The target is sulfur reduction protein DsrE.

Target sequence: MVSEGGNIVAKKFLFVVNNGPEDPNRATVPFLTAKALIEKGQEVAIWLYNNSVYLVKENAYQYVQAPGLPPLEDLLLFCCDTHKMPVYIGVSCAVGRGLVDLQHKPLVTFSYGELKSPPDLAQLMMEADDVVGF

Starting minibinder: NNYDNMTLEERTELFLSRLGKRPMSPESKVMDLAEFFVAVMKEIDKYSDEDIEVFKEMMEEKLDYLLKNLPEEEAERLRNKYQERVDEYQ

This is the structural model for those sequences.
């Protein structure tokens, strides 16, 4: 956390999330952590790539439930619906999974997030105070 | 981040719909409702007075709905918890 001229500036975290519904614990922990950071007044953005692109697909995220953790949909309500946390969907990974066509038009409903490309990830990494892989 | 392309009424309707579908306790839903209220009020300058008045009506209507079938003592307790959280930003 950086203080400038007597003011406290929130840190910016970028979470790069790899795991999807096939690993509910690894899919859920980044959103649980994001919630905790938001509650501490910090900024969080999430980049989804690989199988994690499913975590914001309608009719997929509703069924992600790890034993002992909150349902993913509860965390998305808090982080995204309430606190407007940015979520970015790696477009190439979505294309490779049949979720987006070759013209980058969605073939499914993403209830959260927006499609982004590798140059966008590079820019986000440059802007973040901390980049964390999950 | 599509929220910036929504009116406050549209954003609120979406939130309330998603909240309503959850298999959560009435208390958890009430506290999530309060958190949403606070989050919107932190951005009050982005919205017209008319939009805020509609938002407040929608939030109160949902709160009443969440409490309507609870025992009177529990409904009063949860309404007080909601109001305490909301008052921190008013």

Every structure and outcome described here comes from a model's prediction, not from an experiment.

The first candidate is Arg22Asn + Asp32His. The binder's Arg22, in a loop, forms salt bridges with the target's Glu73 and Asp74, while Asp32, on helix 2, only grazes the target's Leu77. With these mutations, the binder is expected to bind more tightly, and both are kept. Asn22 hydrogen-bonds to the same acids, and His32 rests against the target's Leu77 and Phe78. A neutral ring plausibly suits that greasy patch better than a carboxylate, though the two effects can't be separated.

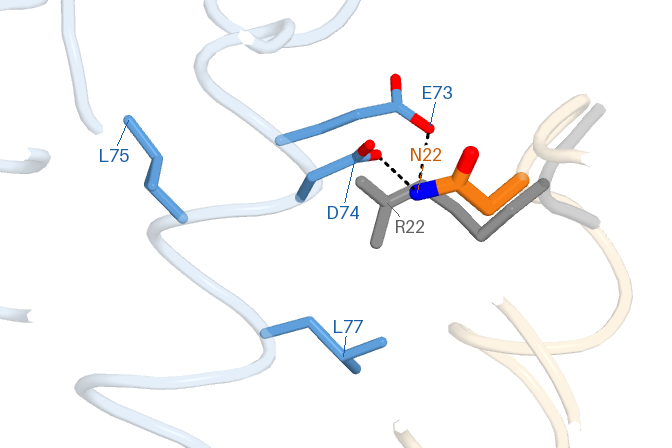
Arg22Asn near target residues Glu73, Asp74 and Leu77, with the old side chain gray, the new one orange and the target's residues blue. Only one of the repeated predictions is pictured each time, with dashes for its possible hydrogen bonds; the text goes by what most predictions agree on, which may be fewer bonds.

Next comes Asn22Arg + Pro23Lys, replacing the asparagine that bonds to the target's acids and a loop proline that brushes its Glu73. This variant is predicted to enhance affinity and becomes the running best. Arg22 regains its salt bridges and now also reaches the target's Leu77 and Tyr112. Lys23 makes little contact, but extra positive charge may suit this acidic area.

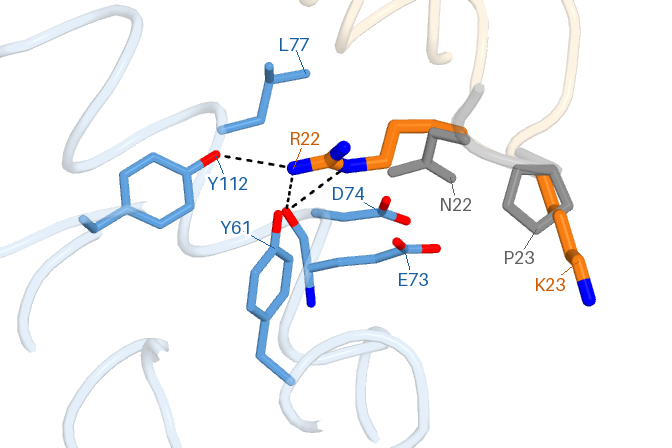
Asn22Arg + Pro23Lys beside target residues Glu73, Asp74, Leu77 and Tyr112.

His32Asn + Asn69Asp changes the histidine on the target's Leu77 and Phe78, plus a loop residue with no lasting contact. Following these mutations, the binder is predicted to bind about as tightly as the running best, which stays in place. Asn32 touches Leu77 but not Phe78, suggesting that a ring is not essential here.

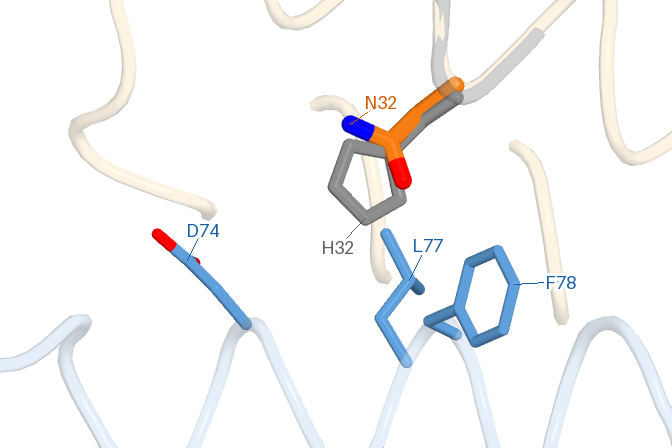
His32Asn with target residues Asp74, Leu77 and Phe78.

In Asn2Phe + Leu19Val, the old loop asparagine skims the target's Gly113, and the helix 1 leucine leans on its Leu77. Once both are swapped, the modelled binder holds the target much as before, so neither is kept. Phe2 finds no steady partner, and the shorter Val19 still reaches Leu77, apparently well enough.

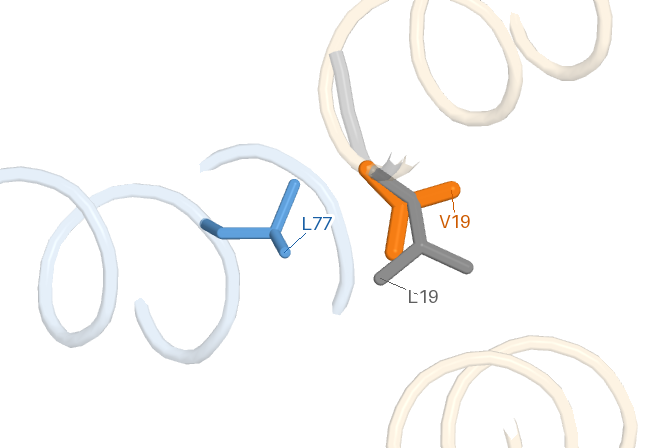
Leu19Val beside the target's Leu77.

Arg18Ser + His32Trp alters the histidine again, along with a helix 1 arginine that pairs with the target's Asp81, bonds to its Ser111 backbone and lies against its Tyr112. In the prediction, this pair seems strongly unfavorable to binding. Trp32 keeps the histidine's partners, but Ser18 manages only a hydrogen bond to Asp81, and the binder's Tyr3 loses its hold on that residue. Serine probably lacks the reach and charge this site favors.

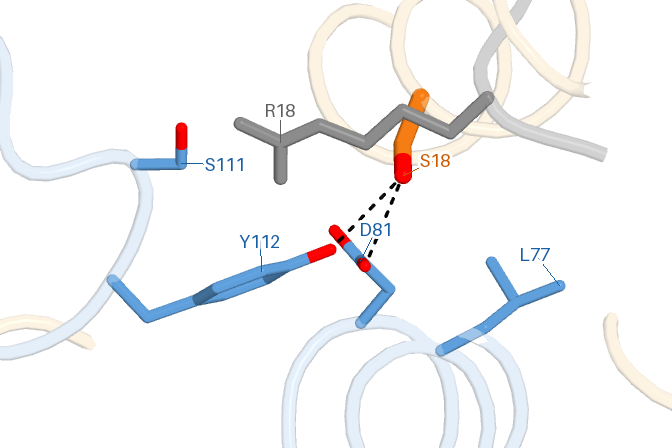
Arg18Ser with target residues Asp81, Ser111 and Tyr112.

Phe15Tyr + His32Lys changes two residues that sit against the target's Leu77, one from each of helices 1 and 2. The predicted binding outlook is negative. Tyr15 adds contact with the target's Asp81, but Lys32 leaves Phe78 and scarcely meets Leu77. A charged side chain may be a poor cover for this hydrophobic surface.

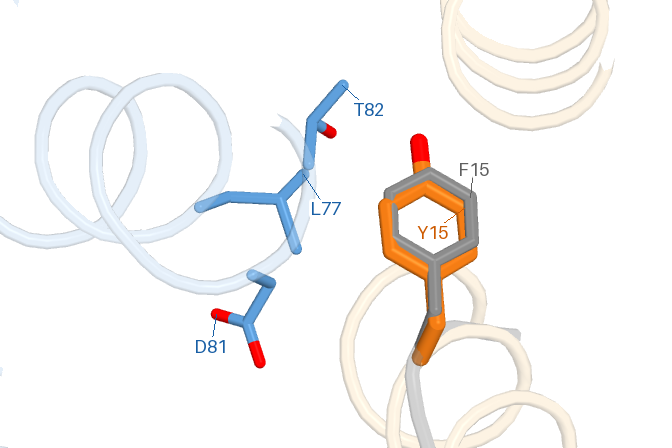
Phe15Tyr with target residues Leu77, Asp81 and Thr82.

Tyr3Lys + Arg22His replaces the arginine on the target's acid pair and a loop tyrosine that hydrogen-bonds to its Cys80 and Asp81 and touches its Lys84. With these mutations, the binder is expected to bind less tightly. Lys3 bonds only to the target's Ser111 backbone, while His22 keeps some packing but no salt bridges or hydrogen bonds. Either loss could be responsible.

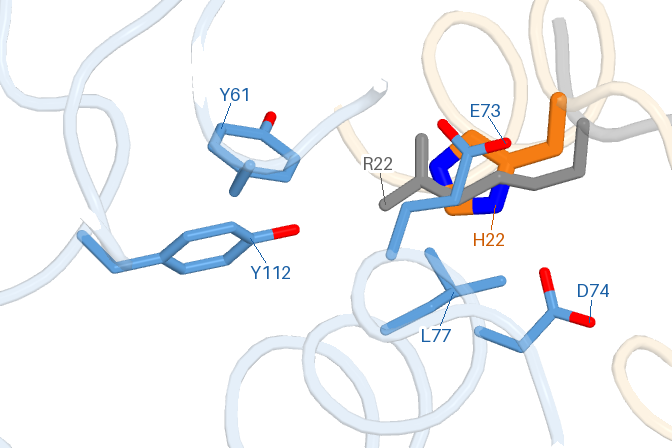
Arg22His near target residues Glu73, Asp74, Leu77 and Tyr112.

His32Leu + Ala39Thr changes two helix 2 residues: the histidine over the target's Leu77 and Phe78, and an alanine against its Thr82. The variant is predicted to lower affinity. Leu32 keeps both partners and adds Thr82, but Thr39 makes only glancing contact, and the binder's Arg22 slips away from the target's Leu77 and Tyr112. Extra hydrophobic contact at one spot may not offset a looser fit elsewhere.

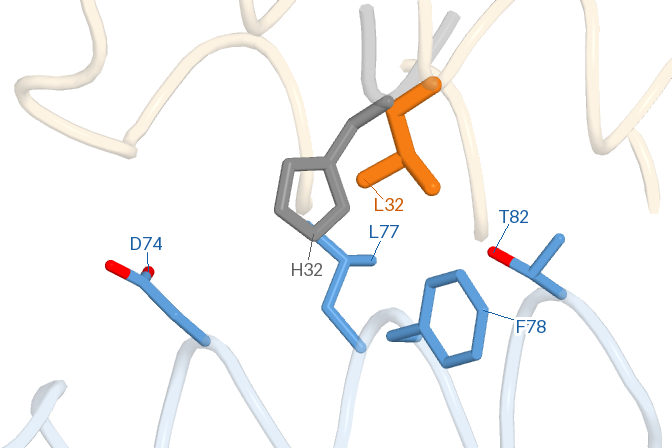
His32Leu with target residues Leu77, Phe78 and Thr82.

Arg11Gln + Phe15Met falls on helix 1, where Arg11 bonds to the target's Thr82 backbone and lies along its Lys84, and Phe15 meets its Leu77. Following these mutations, the binder is predicted to bind far less tightly. Met15 still touches Leu77, but Gln11 loses the backbone bond and barely reaches Lys84. Arginine's contacts may be worth more than the repulsion from the nearby lysine costs.

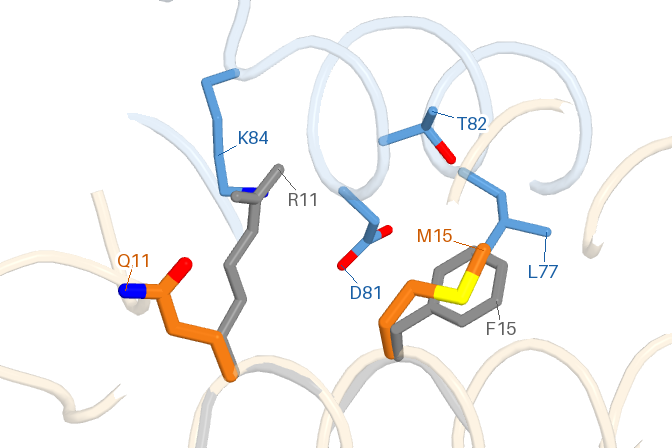
Arg11Gln + Phe15Met with target residues Leu77, Asp81, Thr82 and Lys84.

Met6Leu + Ala39Val changes a loop methionine with no steady contact and the alanine on the target's Thr82. Once they are in place, the modelled binder binds about as before, and the running best is unchanged. Val39 and the binder's Glu35 both pick up the target's His83, while the binder's Tyr3 loses its backbone bonds. Gains and losses may roughly cancel.

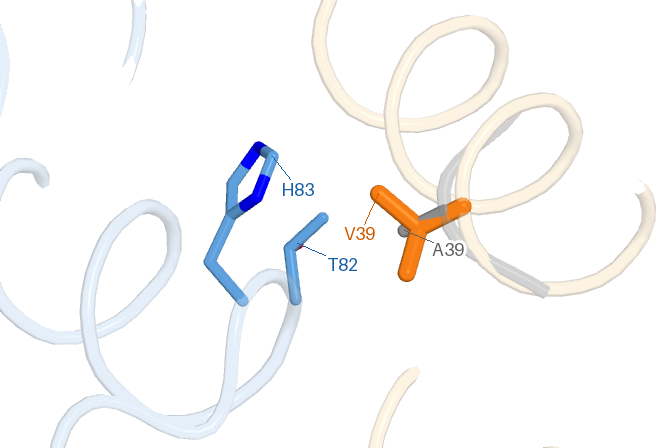
Ala39Val beside target residues Thr82 and His83.

Arg11Asp + His32Met puts an acid in place of the arginine beside the target's Lys84 and replaces the histidine on its hydrophobic patch. The pair seems, by prediction, highly unfavorable to binding. Asp11 does form a salt bridge with Lys84, and Met32 keeps the histidine's partners. But the bond to the target's Thr82 backbone disappears, as does the grip of the binder's Tyr3 on Asp81. Matching charges apparently can't make up for this.

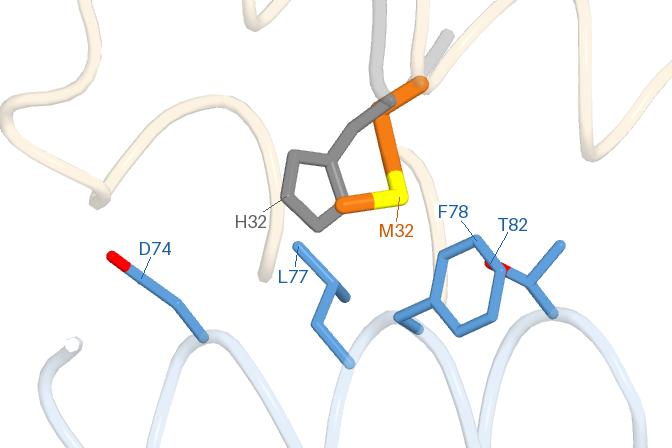
His32Met with target residues Leu77, Phe78 and Thr82.

Lys42His + Glu43Trp changes neighbors on helix 2, the first without steady contact and the second salt-bridged to the target's Lys84. The computed binding outlook is negative. Neither new residue settles on the target, and the binder's Tyr3 lets go of Cys80. The missing salt bridge is a likely contributor.

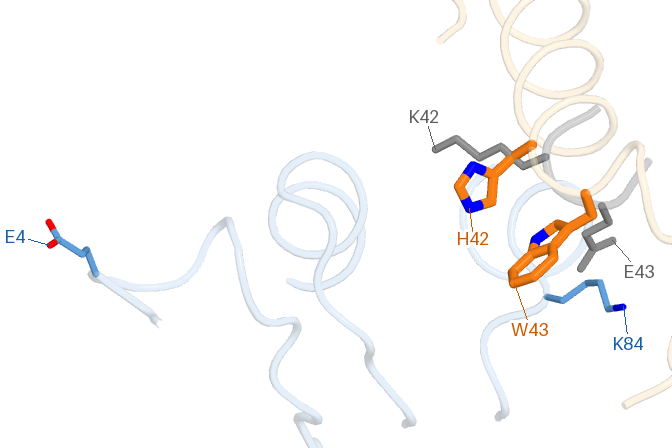
Lys42His + Glu43Trp near target residues Glu4 and Lys84.

Lys23Arg + His32Trp swaps the lysine that brushes the target's Glu73 and enlarges the ring on its Leu77 and Phe78. With these mutations, the binder is expected to bind less tightly. Arg23 has no steady contact, Trp32 gains no new partner, and the binder's Arg22 loses part of its hold. The bulkier ring may nudge the interface out of position.

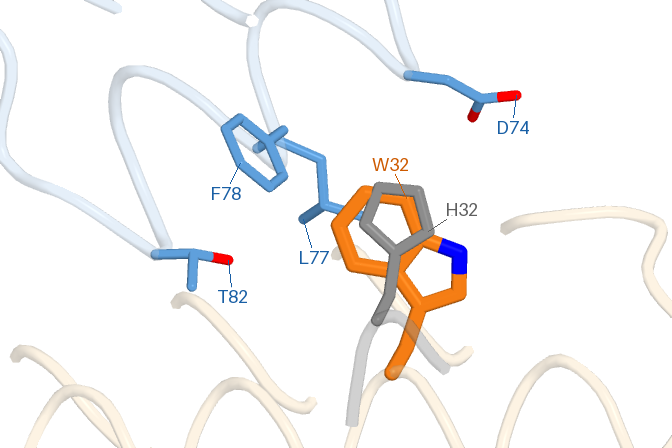
His32Trp with target residues Leu77, Phe78 and Thr82.

Phe15Tyr + Ala39Gly adds a hydroxyl to the ring on the target's Leu77 and removes the methyl against its Thr82. This variant is predicted to lower affinity sharply. Tyr15 again reaches the target's Asp81, but Gly39 hardly touches Thr82. Glycine may leave a gap and loosen the helix, although tyrosine, present in both this and an earlier weaker candidate, could share the blame.

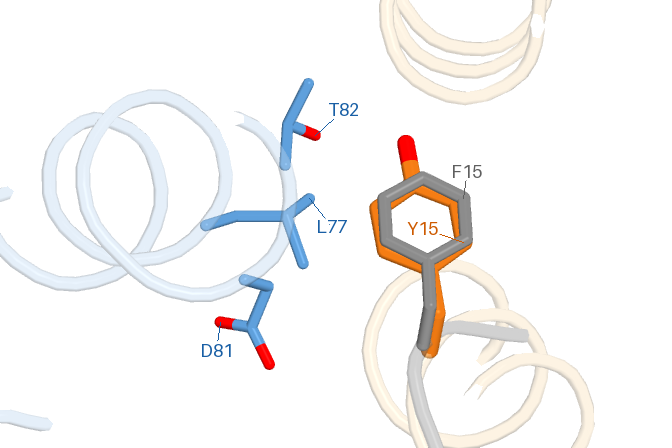
Phe15Tyr beside target residues Leu77, Asp81 and Thr82.

Glu35Phe + Glu43Arg replaces two helix 2 acids, one against the target's Phe78 and the other paired with its Lys84. Following these mutations, the binder is predicted to bind less tightly. Phe35 simply retains the Phe78 contact, while Arg43 finds no partner. Trading the salt bridge for a like charge probably hurts.

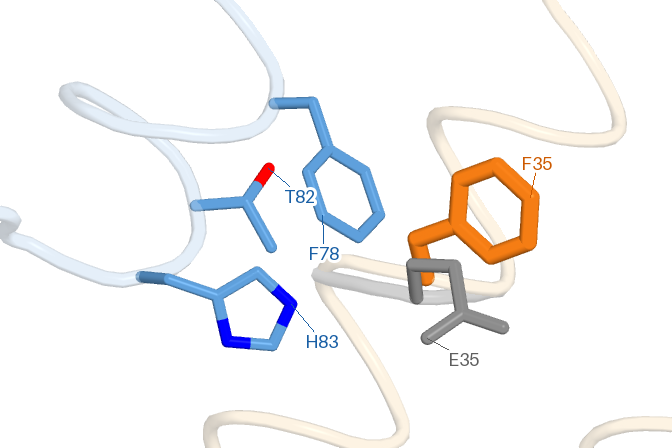
Glu35Phe with target residues Phe78, Thr82 and His83.

Arg11Tyr + Phe36Leu changes two residues that meet the target's Thr82, the arginine by a backbone hydrogen bond and the helix 2 phenylalanine by packing. Once both are introduced, the modelled binder binds much more loosely. Tyr11 bonds to the backbone of the target's Asp81 and Thr82, but Leu36 barely reaches Thr82, and the binder's Ala39 loses it too. Thinner packing there may matter, as may the loss of arginine itself.

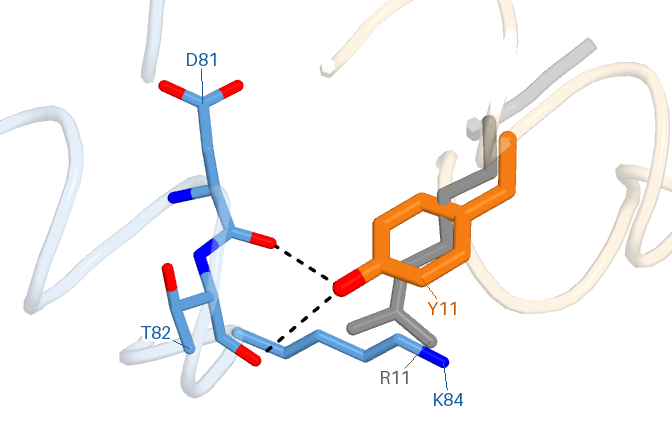
Arg11Tyr with target residues Asp81, Thr82 and Lys84.

Arg11His + Arg18Gly removes both helix 1 arginines, which hold the target's Thr82 backbone and Asp81 side chain, respectively. The prediction suggests this is very unfavorable to binding. His11 bonds to the Asp81 backbone instead, and Gly18 makes no steady contact. The binder's Arg22 picks up a salt bridge to Asp81, but that seems a poor substitute for Arg18's network.

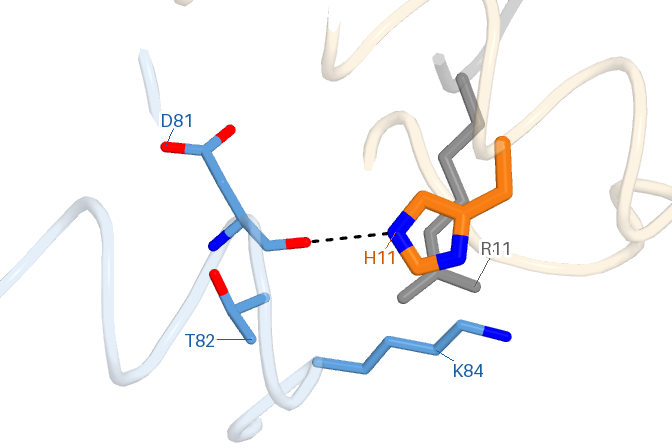
Arg11His beside target residues Asp81, Thr82 and Lys84.

Arg22Leu + Phe36Ile replaces the arginine on the target's Glu73 and Asp74 and the ring on its Thr82. The predicted binding outlook is strongly negative. The variant can't be placed on the target with confidence, so its contacts are unknown. Leucine can neither hydrogen-bond nor pair with acids through its side chain, which may contribute.

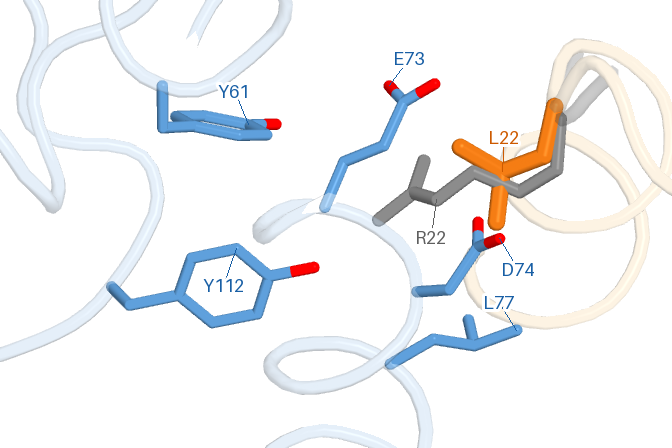
Arg22Leu, laid onto the running best's pose, near target residues Glu73, Asp74 and Tyr112.

The best design overall is the second candidate. It differs from the start by Pro23Lys + Asp32His, has a confidently modelled interface and is predicted to bind far better.

Final sequence: NNYDNMTLEERTELFLSRLGKRKMSPESKVMHLAEFFVAVMKEIDKYSDEDIEVFKEMMEEKLDYLLKNLPEEEAERLRNKYQERVDEYQ

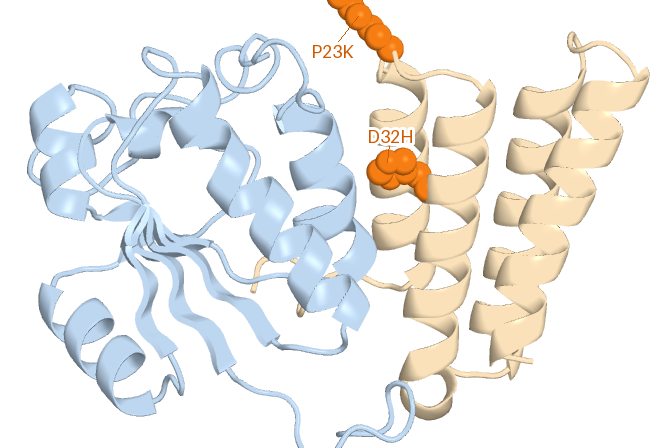
The final complex, with the target pale blue, the binder pale orange and the side chains changed from the start as orange spheres.

Because the mutations came in pairs, the lessons for single positions are inferences. The predictions favor a binder that answers the target's acids with long, positive side chains: Arg18 at Asp81, and Arg22 at Glu73 and Asp74, although asparagine also served at 22. They favor Arg11 on the target's Thr82 backbone, since every candidate replacing it fares far worse, along with the binder's Tyr3 at Cys80 and Asp81 and its Glu43 opposite Lys84.

Over the target's Leu77, Phe78 and Thr82, the predictions favor phenylalanine at binder positions 15 and 36, leucine or valine at 19, and alanine or valine at 39. Position 32 does best with a modest, neutral polar residue such as histidine or asparagine. They disfavor charged, bulky or purely greasy side chains at 32, glycine at the helical contact positions 18 and 39, and giving up an established polar network for one attractive new contact.